# Side-chain replacements in a minibinder for a DUF4240 domain-containing protein

The target is a DUF4240 domain-containing protein.

Target sequence: MTTPHSDYDSTRHPDLLVWLTERQVAFERWAREAGGVDRFDFSDASLDALEDLVKESFAEPEEITAQRRSPFVQGAVWYIGETLRRRREGWAWKFEPDVTFGLLPAFYPAIPDPAYLDTPCVGAPDAKPGEHWYPLNTLRRLLATEDEFDNPIDERLVGMIEGWYDEDEEDDE

Starting minibinder sequence: MSENRISFLVYLYDENGNPLPPLLATGVLIDADTVELFVEEPEDPDVELTEEQEALTKEVLLREFRRRAQ

Predicted starting complex, target first:
Amino acid sequence: MTTPHSDYDSTRHPDLLVWLTERQVAFERWAREAGGVDRFDFSDASLDALEDLVKESFAEPEEITAQRRSPFVQGAVWYIGETLRRRREGWAWKFEPDVTFGLLPAFYPAIPDPAYLDTPCVGAPDAKPGEHWYPLNTLRRLLATEDEFDNPIDERLVGMIEGWYDEDEEDDE
Amino acid sequence: MSENRISFLVYLYDENGNPLPPLLATGVLIDADTVELFVEEPEDPDVELTEEQEALTKEVLLREFRRRAQ
Repeated sequence: MTTPHSDYDSTRHPDLLVWLTERQVAFERWAREAGGVDRFDFSDASLDALEDLVKESFAEPEEITAQRRSPFVQGAVWYIGETLRRRREGWAWKFEPDVTFGLLPAFYPAIPDPAYLDTPCVGAPDAKPGEHWYPLNTLRRLLATEDEFDNPIDERLVGMIEGWYDEDEEDDE
Repeated sequence: MSENRISFLVYLYDENGNPLPPLLATGVLIDADTVELFVEEPEDPDVELTEEQEALTKEVLLREFRRRAQ
């Protein structure tokens, strides 16, 4: 397997840099169309609002994937990832293609190789492969009814981002 | 929203490529084809945007300003 984009590190890849600027210049428009600029302040309440909007707009994880290039999904991916980055000391936006996704359409317009799901991610400075957070997958999970072990998903977006679970819900643990 | 100004975060990196706290920046449309970029002063005065990052950022800003003008 050859390494795609071997001339660029994970934080300076041109497609990521362009995308991050595009998301930020679009943010006020995205927030206004999503319900109001004042509503989206990277707070827990804004994450609840985003979750409700996603669930009102889509029924299945596959719809998120099909709409990945839409302004709404692009902005939501950035919003979730930026919220994570702001809450996790030292985390950064990265270009780290995840070859485990298989042959899905590329997220960035400029990447022609369909062998990769190439979505922006966030991670700690020393994150290893597999230790990155891909906000597109977070959005898809909001619409999933069960995880890969057939357990019901009853986790709010705020909870997914914090990584906390109420210990009282874990019975006898 | 201001038609000739856009504020955003510039993701910043040290000499070794490690992420630094992002800086607030403002892009200003000077004329139909020219964007100037004003970036908050970093804590480390030796840290700066690369020429590539600056050029890519200005290109995106110019496209956005042109879109707003339509």

All structures and binding outcomes described here are computed predictions, not measurements.

Round 1. The replacement is Phe8 to Tyr, in the binder's first strand, where the phenylalanine ring rests against the target's Gln24. The predicted consequence for complex formation is a loss, and the starting design stays. The tyrosine still rests against Gln24, so the contacts do not explain the result. The two side chains differ only by a hydroxyl, which may be costly to shield from water when it gains no hydrogen bond to the target.

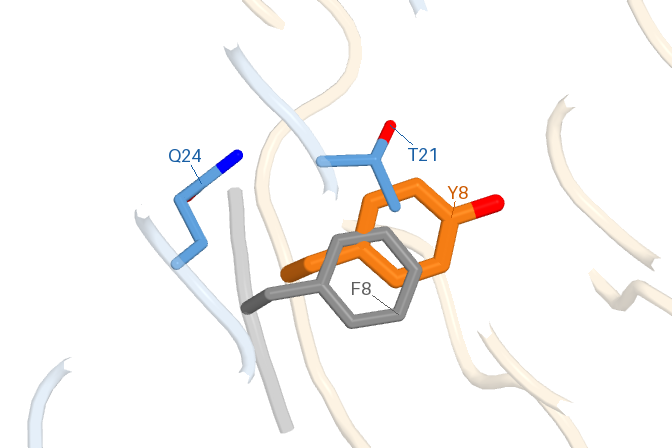
Phe8 to Tyr beside the target's Thr21 and Gln24, with the old side chain in gray, the new one in orange and target residues in blue. Each close-up shows one of several predicted models, with close polar atoms joined by dashes; the text counts only contacts that most of the models share.

Round 2. Next is Leu37 to Val, in the binder's third strand, a position with no lasting contact with the target. Once it is introduced, the predicted interaction weakens sharply, and leucine is retained. The variant cannot be placed on the target with confidence. No direct contact accounts for this, so any effect is presumably indirect, and its cause is uncertain.

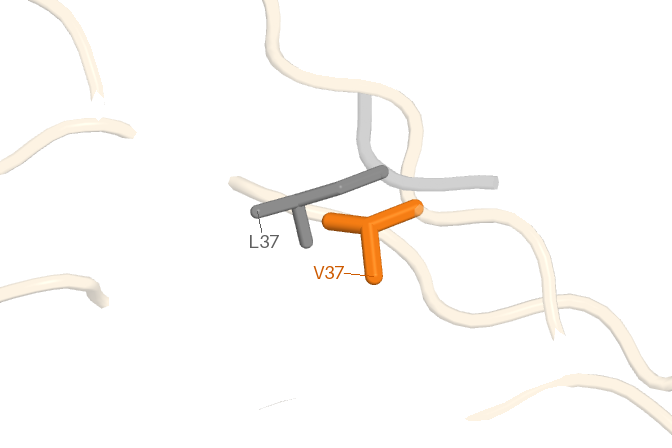
Leu37 to Val, with no target residue near enough to draw.

Round 3. The replacement is Tyr11 to Lys, in a binder loop. The tyrosine lies against the target's Leu20, Gln24, Glu82, Arg85 and Trp93, and forms hydrogen bonds with Trp78 and Glu82. Relative to the best design so far, the variant is expected to bind far worse, and it is dropped. No reliable bound arrangement emerges. Lysine could in principle pair with Glu82, but its thin, flexible chain probably cannot fill the space of an aromatic ring, and it would bring a positive charge near Arg85.

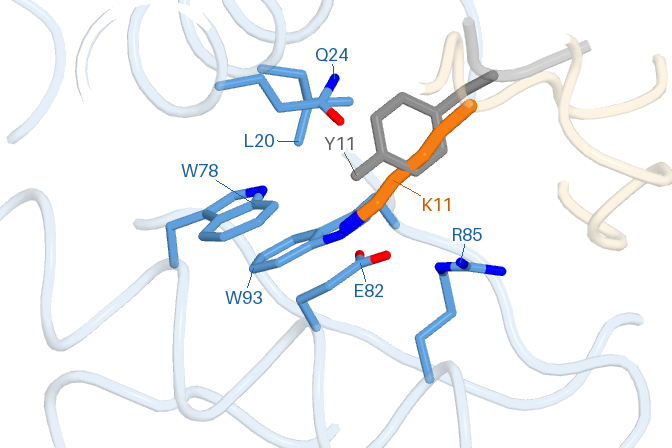
Tyr11 to Lys, with the variant laid onto the earlier design's pose, among the target's Leu20, Gln24, Trp78, Glu82, Arg85 and Trp93.

Round 4. Nearby in the binder comes Tyr13 to Phe, at a loop position where the tyrosine touches the target's Thr11. Predicted binding after this replacement is weaker, so tyrosine stays. The phenylalanine keeps Thr11, reaches the target's Ala92 and makes a backbone hydrogen bond to its Arg12. The binder's Arg68 also moves away from the like charge of the target's Arg29. These changes look favorable and leave the loss unexplained, although the missing hydroxyl may matter. A longer set of contacts need not mean a better design.

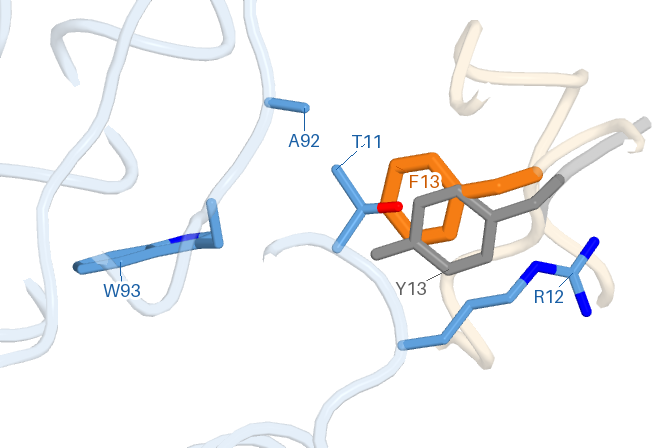
Tyr13 to Phe with the target's Thr11, Arg12, Ala92 and Trp93.

Round 5. At the binder's N terminus the replacement is Met1 to Gly, where the methionine leans on the target's Glu28. The computed effect on complex formation is about nil, and the starting design remains the reference. Glycine has no persistent contact. Elsewhere, the binder's Tyr11 gains contact with the target's Arg86, and the binder's Asn18 forms a hydrogen bond to the backbone of the target's Gly90. Either these gains offset the loss or, as is common at a mobile chain end, the methionine contributes little.

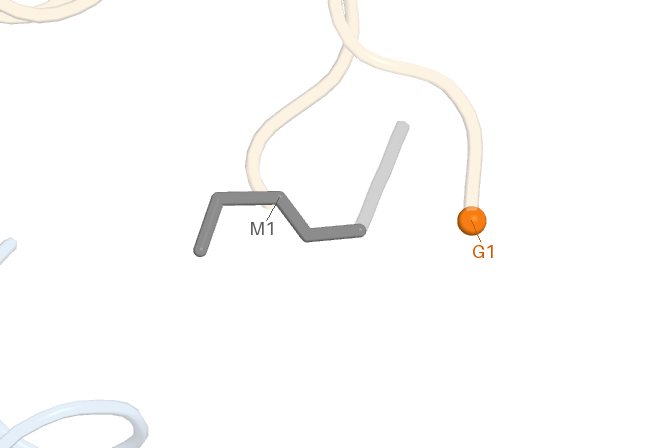
Met1 to Gly, with the old binder laid onto the new pose and no target residue near enough to draw.

Round 6. The replacement is Arg5 to Glu, a charge reversal in the binder's first strand, where the arginine has no regular partner on the target. With it in place, the modelled interaction strengthens, and this variant becomes the best design so far. Glutamate has no regular partner either, so direct contacts do not explain the gain. It may act through longer-range electrostatics, since the site carries several arginines, or through the binder's own fold. The binder also sits somewhat differently now: its Tyr11 makes a backbone hydrogen bond to the target's Gln24, and its Tyr13 makes a hydrogen bond to the target's Glu82.

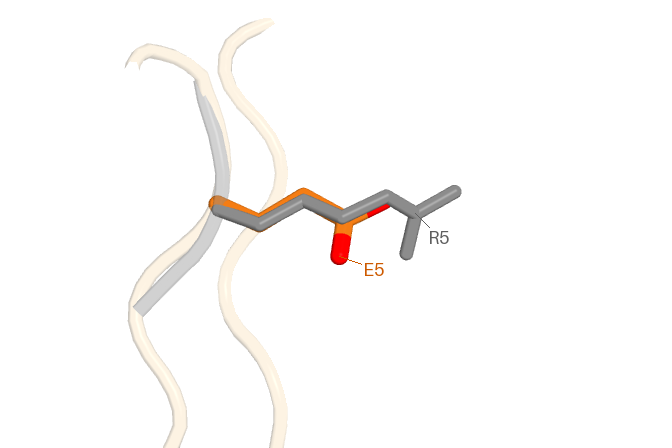
Arg5 to Glu, with the old binder laid onto the new pose and no target residue near enough to draw.

Round 7. On the design carrying Glu5, the replacement is Val10 to Phe. This valine, in the binder's first strand, only grazes the target's Gln24. Compared with the best design so far, the variant is predicted to bind much worse, and valine stays. No dependable complex is found. A light contact does not imply spare room: the large ring probably crowds the target helix or disturbs the strand that approaches it.

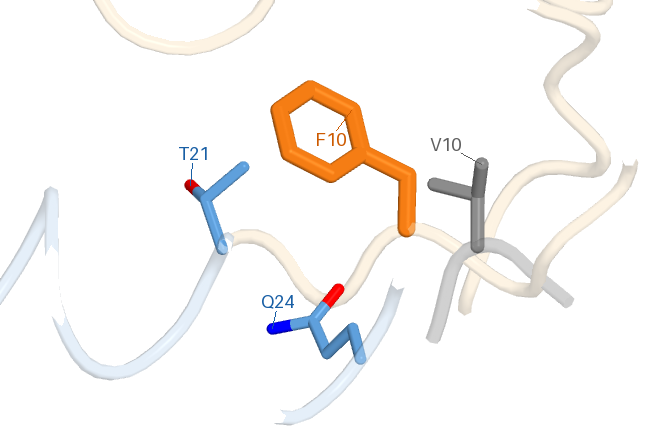
Val10 to Phe beside the target's Thr21 and Gln24.

Round 8. Phe8 to Tyr is tried again, now with Glu5 present and with the binder's phenylalanine lying against the target's Gln24 and Val25. Computed binding after the replacement is much weaker, and it is not kept. Tyrosine touches the same residues, but the binder's Leu56 loses contact with the target's Thr21. Taken with round 1, this suggests that the hydroxyl is poorly accommodated here, and in this design it may nudge the binder's helix out of close contact.

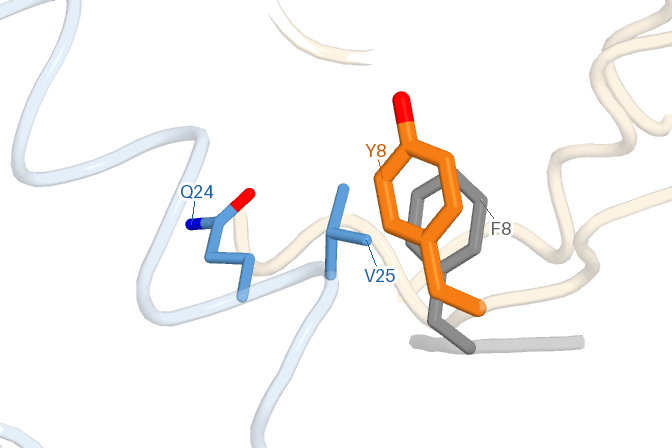
Phe8 to Tyr against the target's Gln24 and Val25.

Round 9. The replacement is Glu52 to Ala, in the binder's helix, where the glutamate just brushes Arg12 in a target loop. The predicted consequence for the complex is a large loss, so glutamate is retained. Alanine makes no lasting contact, and the binder shifts. Its Tyr11 gives up the backbone hydrogen bond to the target's Gln24 and the contact with Trp78, and its Tyr13 loses the hydrogen bond to the target's Glu82. Contacts of the starting design return: the binder's Ile6, Leu9 and Tyr11 meet the target's Val25, Gln24 and Leu20 respectively, Leu9 through a backbone hydrogen bond. Opposite charges attract without close packing, so Glu52 may help to orient the binder.

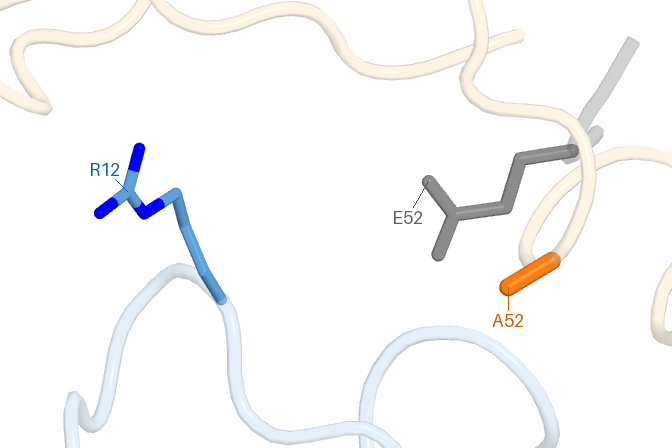
Glu52 to Ala near the target's Arg12.

Round 10. Back in the binder's loop, the replacement is Tyr11 to Phe. In the best design so far, this tyrosine lies against the target's Gln24 and Trp78, with its backbone hydrogen-bonded to Gln24. Once phenylalanine is introduced, the predicted interaction strengthens, and Phe11 is carried forward with Glu5. The backbone bond survives, and the ring now sits against the target's Phe27 and Trp78. The binder's Val10 settles onto the target's Gln24, and its Tyr13 gains a hydrogen bond to the target's Arg85. In this pose the old hydroxyl has no hydrogen bond to the target, so removing it plausibly lets the ring fit better among aromatic neighbors. Together with round 3, this points to the ring as the useful feature.

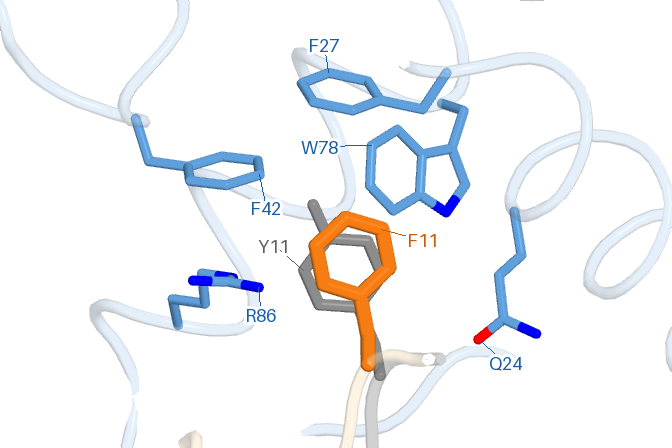
Tyr11 to Phe among the target's Gln24, Phe27, Phe42, Trp78 and Arg86.

Round 11. The replacement is Val10 to Ala, with the binder's valine now resting against the target's Gln24. Relative to the best design so far, the variant is expected to bind far worse, and it is set aside. Alanine scarcely reaches Gln24. It offers less packing surface and favors a strand less than β-branched valine does. Since phenylalanine also fares badly here, the position appears to need a side chain of intermediate size.

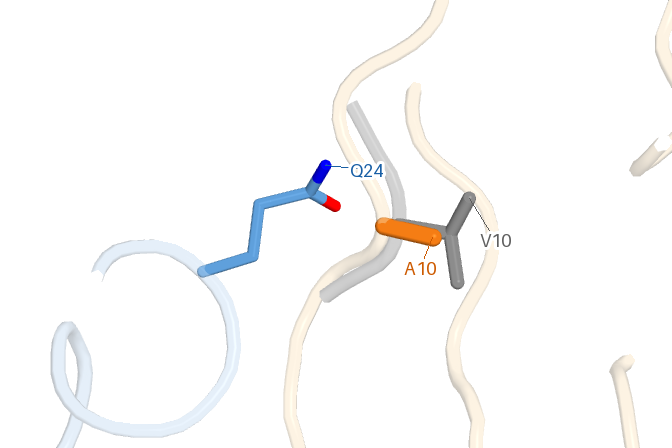
Val10 to Ala beside the target's Gln24.

Round 12. In the binder's helix comes Glu59 to Gln, where the glutamate has no persistent contact with the target. Predicted binding afterwards is about the same, and the replacement is not adopted. Glutamine makes no such contact either. It keeps the shape and removes the charge, which suggests that this charge, unlike that of Glu52, matters little to the complex.

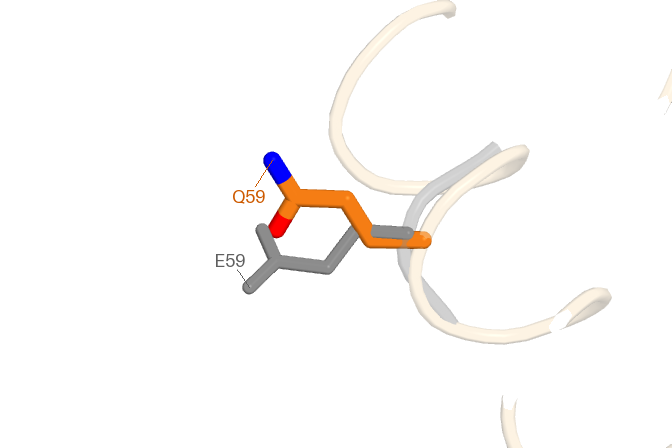
Glu59 to Gln, with no target residue near enough to draw.

Round 13. The replacement is Leu56 to Phe. From the binder's helix, this leucine nestles against the target's Leu17, Val18 and Thr21. The computed result for complex formation is a large loss, and leucine stays. The variant has no trustworthy placement on the target. Both residues are hydrophobic, so shape is the likely cause: a rigid, flat ring may not fit where a branched aliphatic chain does.

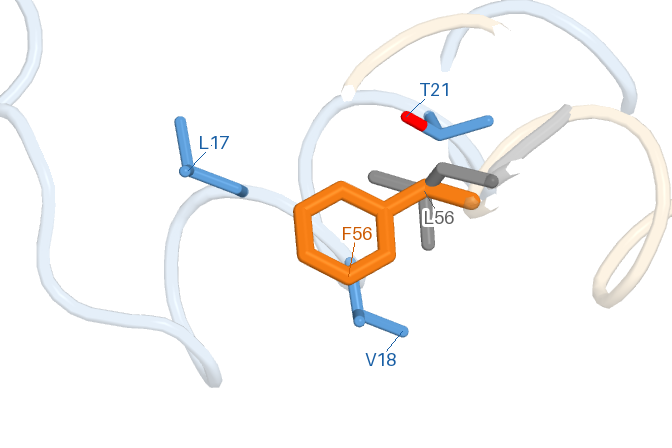
Leu56 to Phe against the target's Leu17, Val18 and Thr21.

Round 14. Leu37 to Val is tried on the design carrying Glu5 and Phe11, in which this binder leucine still makes no regular contact with the target. After its introduction, the modelled interaction persists essentially unaltered, and leucine is kept. Valine also stays out of contact, while the binder's Tyr13 gains packing with the target's Glu82 and loses its hydrogen bond to Arg85. The contrast with round 2 shows that an outcome can depend on the rest of the sequence. Perhaps the improved interface tolerates a small internal disturbance that the starting one does not.

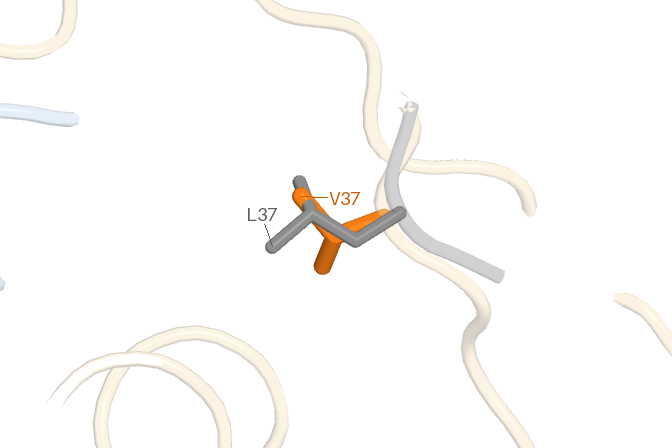
Leu37 to Val in the design carrying Glu5 and Phe11, with no target residue near enough to draw.

Round 15. The replacement is Val60 to Tyr, one helical turn from the binder's Leu56. The valine fits against the target's Thr21, Glu22 and Val25. Compared with the best design so far, the variant is predicted to bind far worse, and it is discarded. No convincing bound pose is obtained. Closely packed helices leave little space between them, and a tyrosine probably forces them apart.

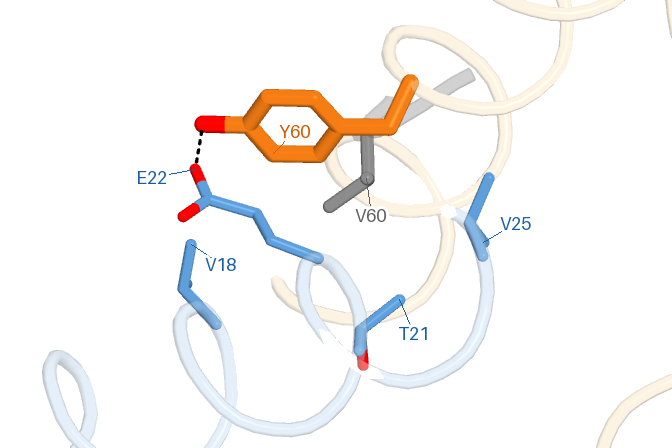
Val60 to Tyr with the target's Val18, Thr21, Glu22 and Val25.

Round 16. The replacement is Thr50 to Ser, in a binder loop that makes no lasting contact with the target at this position. Computed binding after the change is about the same, so threonine remains. Serine likewise stays clear of the target. It retains the hydroxyl and loses only a methyl group, which seems to contribute little here.

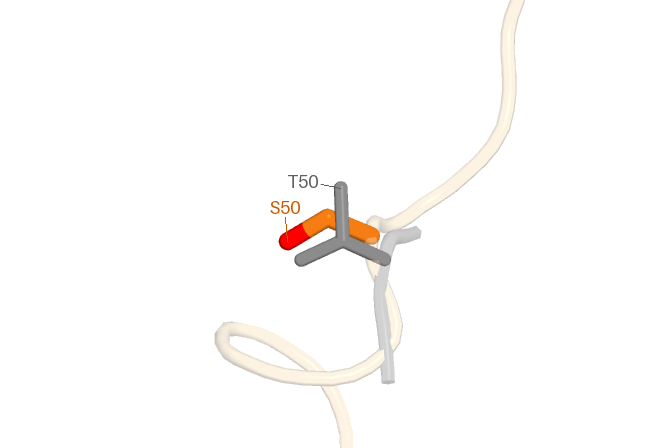
Thr50 to Ser, with no target residue near enough to draw.

The best design overall is that of round 10, which carries Arg5 to Glu and Tyr11 to Phe. It is predicted to bind far better than the starting design, and its interface is modelled with confidence.

Final sequence: MSENEISFLVFLYDENGNPLPPLLATGVLIDADTVELFVEEPEDPDVELTEEQEALTKEVLLREFRRRAQ

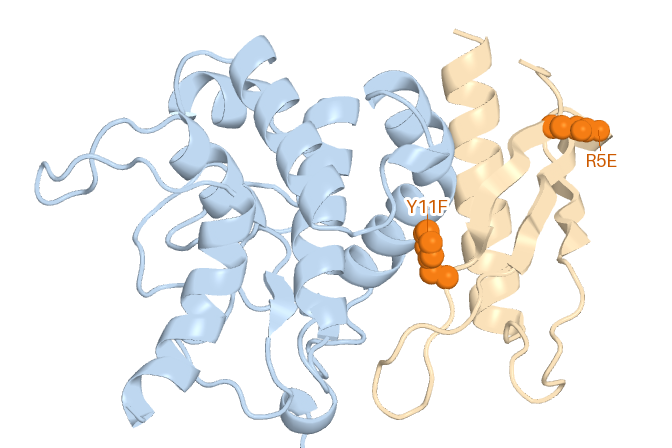
The whole final complex, with the target in pale blue, the binder in pale orange and the side chains that differ from the start as orange spheres.

The predictions favor a binder that fits closely along the target helix running from Leu17 to Arg29. On the binder's helix, this calls for aliphatic side chains: Leu56 against the target's Leu17, Val18 and Thr21, Val60 against its Thr21, Glu22 and Val25, and Leu61, which is untested, against its Val25. On the binder's first strand, Phe8 covers the target's Val25 and a medium-sized Val10 meets its Gln24. Binder position 11 does best with a plain aromatic ring against the target's Phe27 and Trp78, with the backbone hydrogen-bonded to Gln24.

The neighboring polar patch appears to suit the binder's Tyr13, which forms hydrogen bonds with the target's Glu82 and Arg85. The backbone of the binder's Gly17 also bonds to Arg85, and its Pro19 rests against the target's Arg86. Glutamate is favored at binder positions 5 and 52, despite little or no direct contact. The predictions argue against aromatic bulk at binder positions 10, 56 and 60, alanine at 10 or 52, lysine at 11, an added hydroxyl at 8 and, on the evidence of the starting design, removal of the hydroxyl at 13.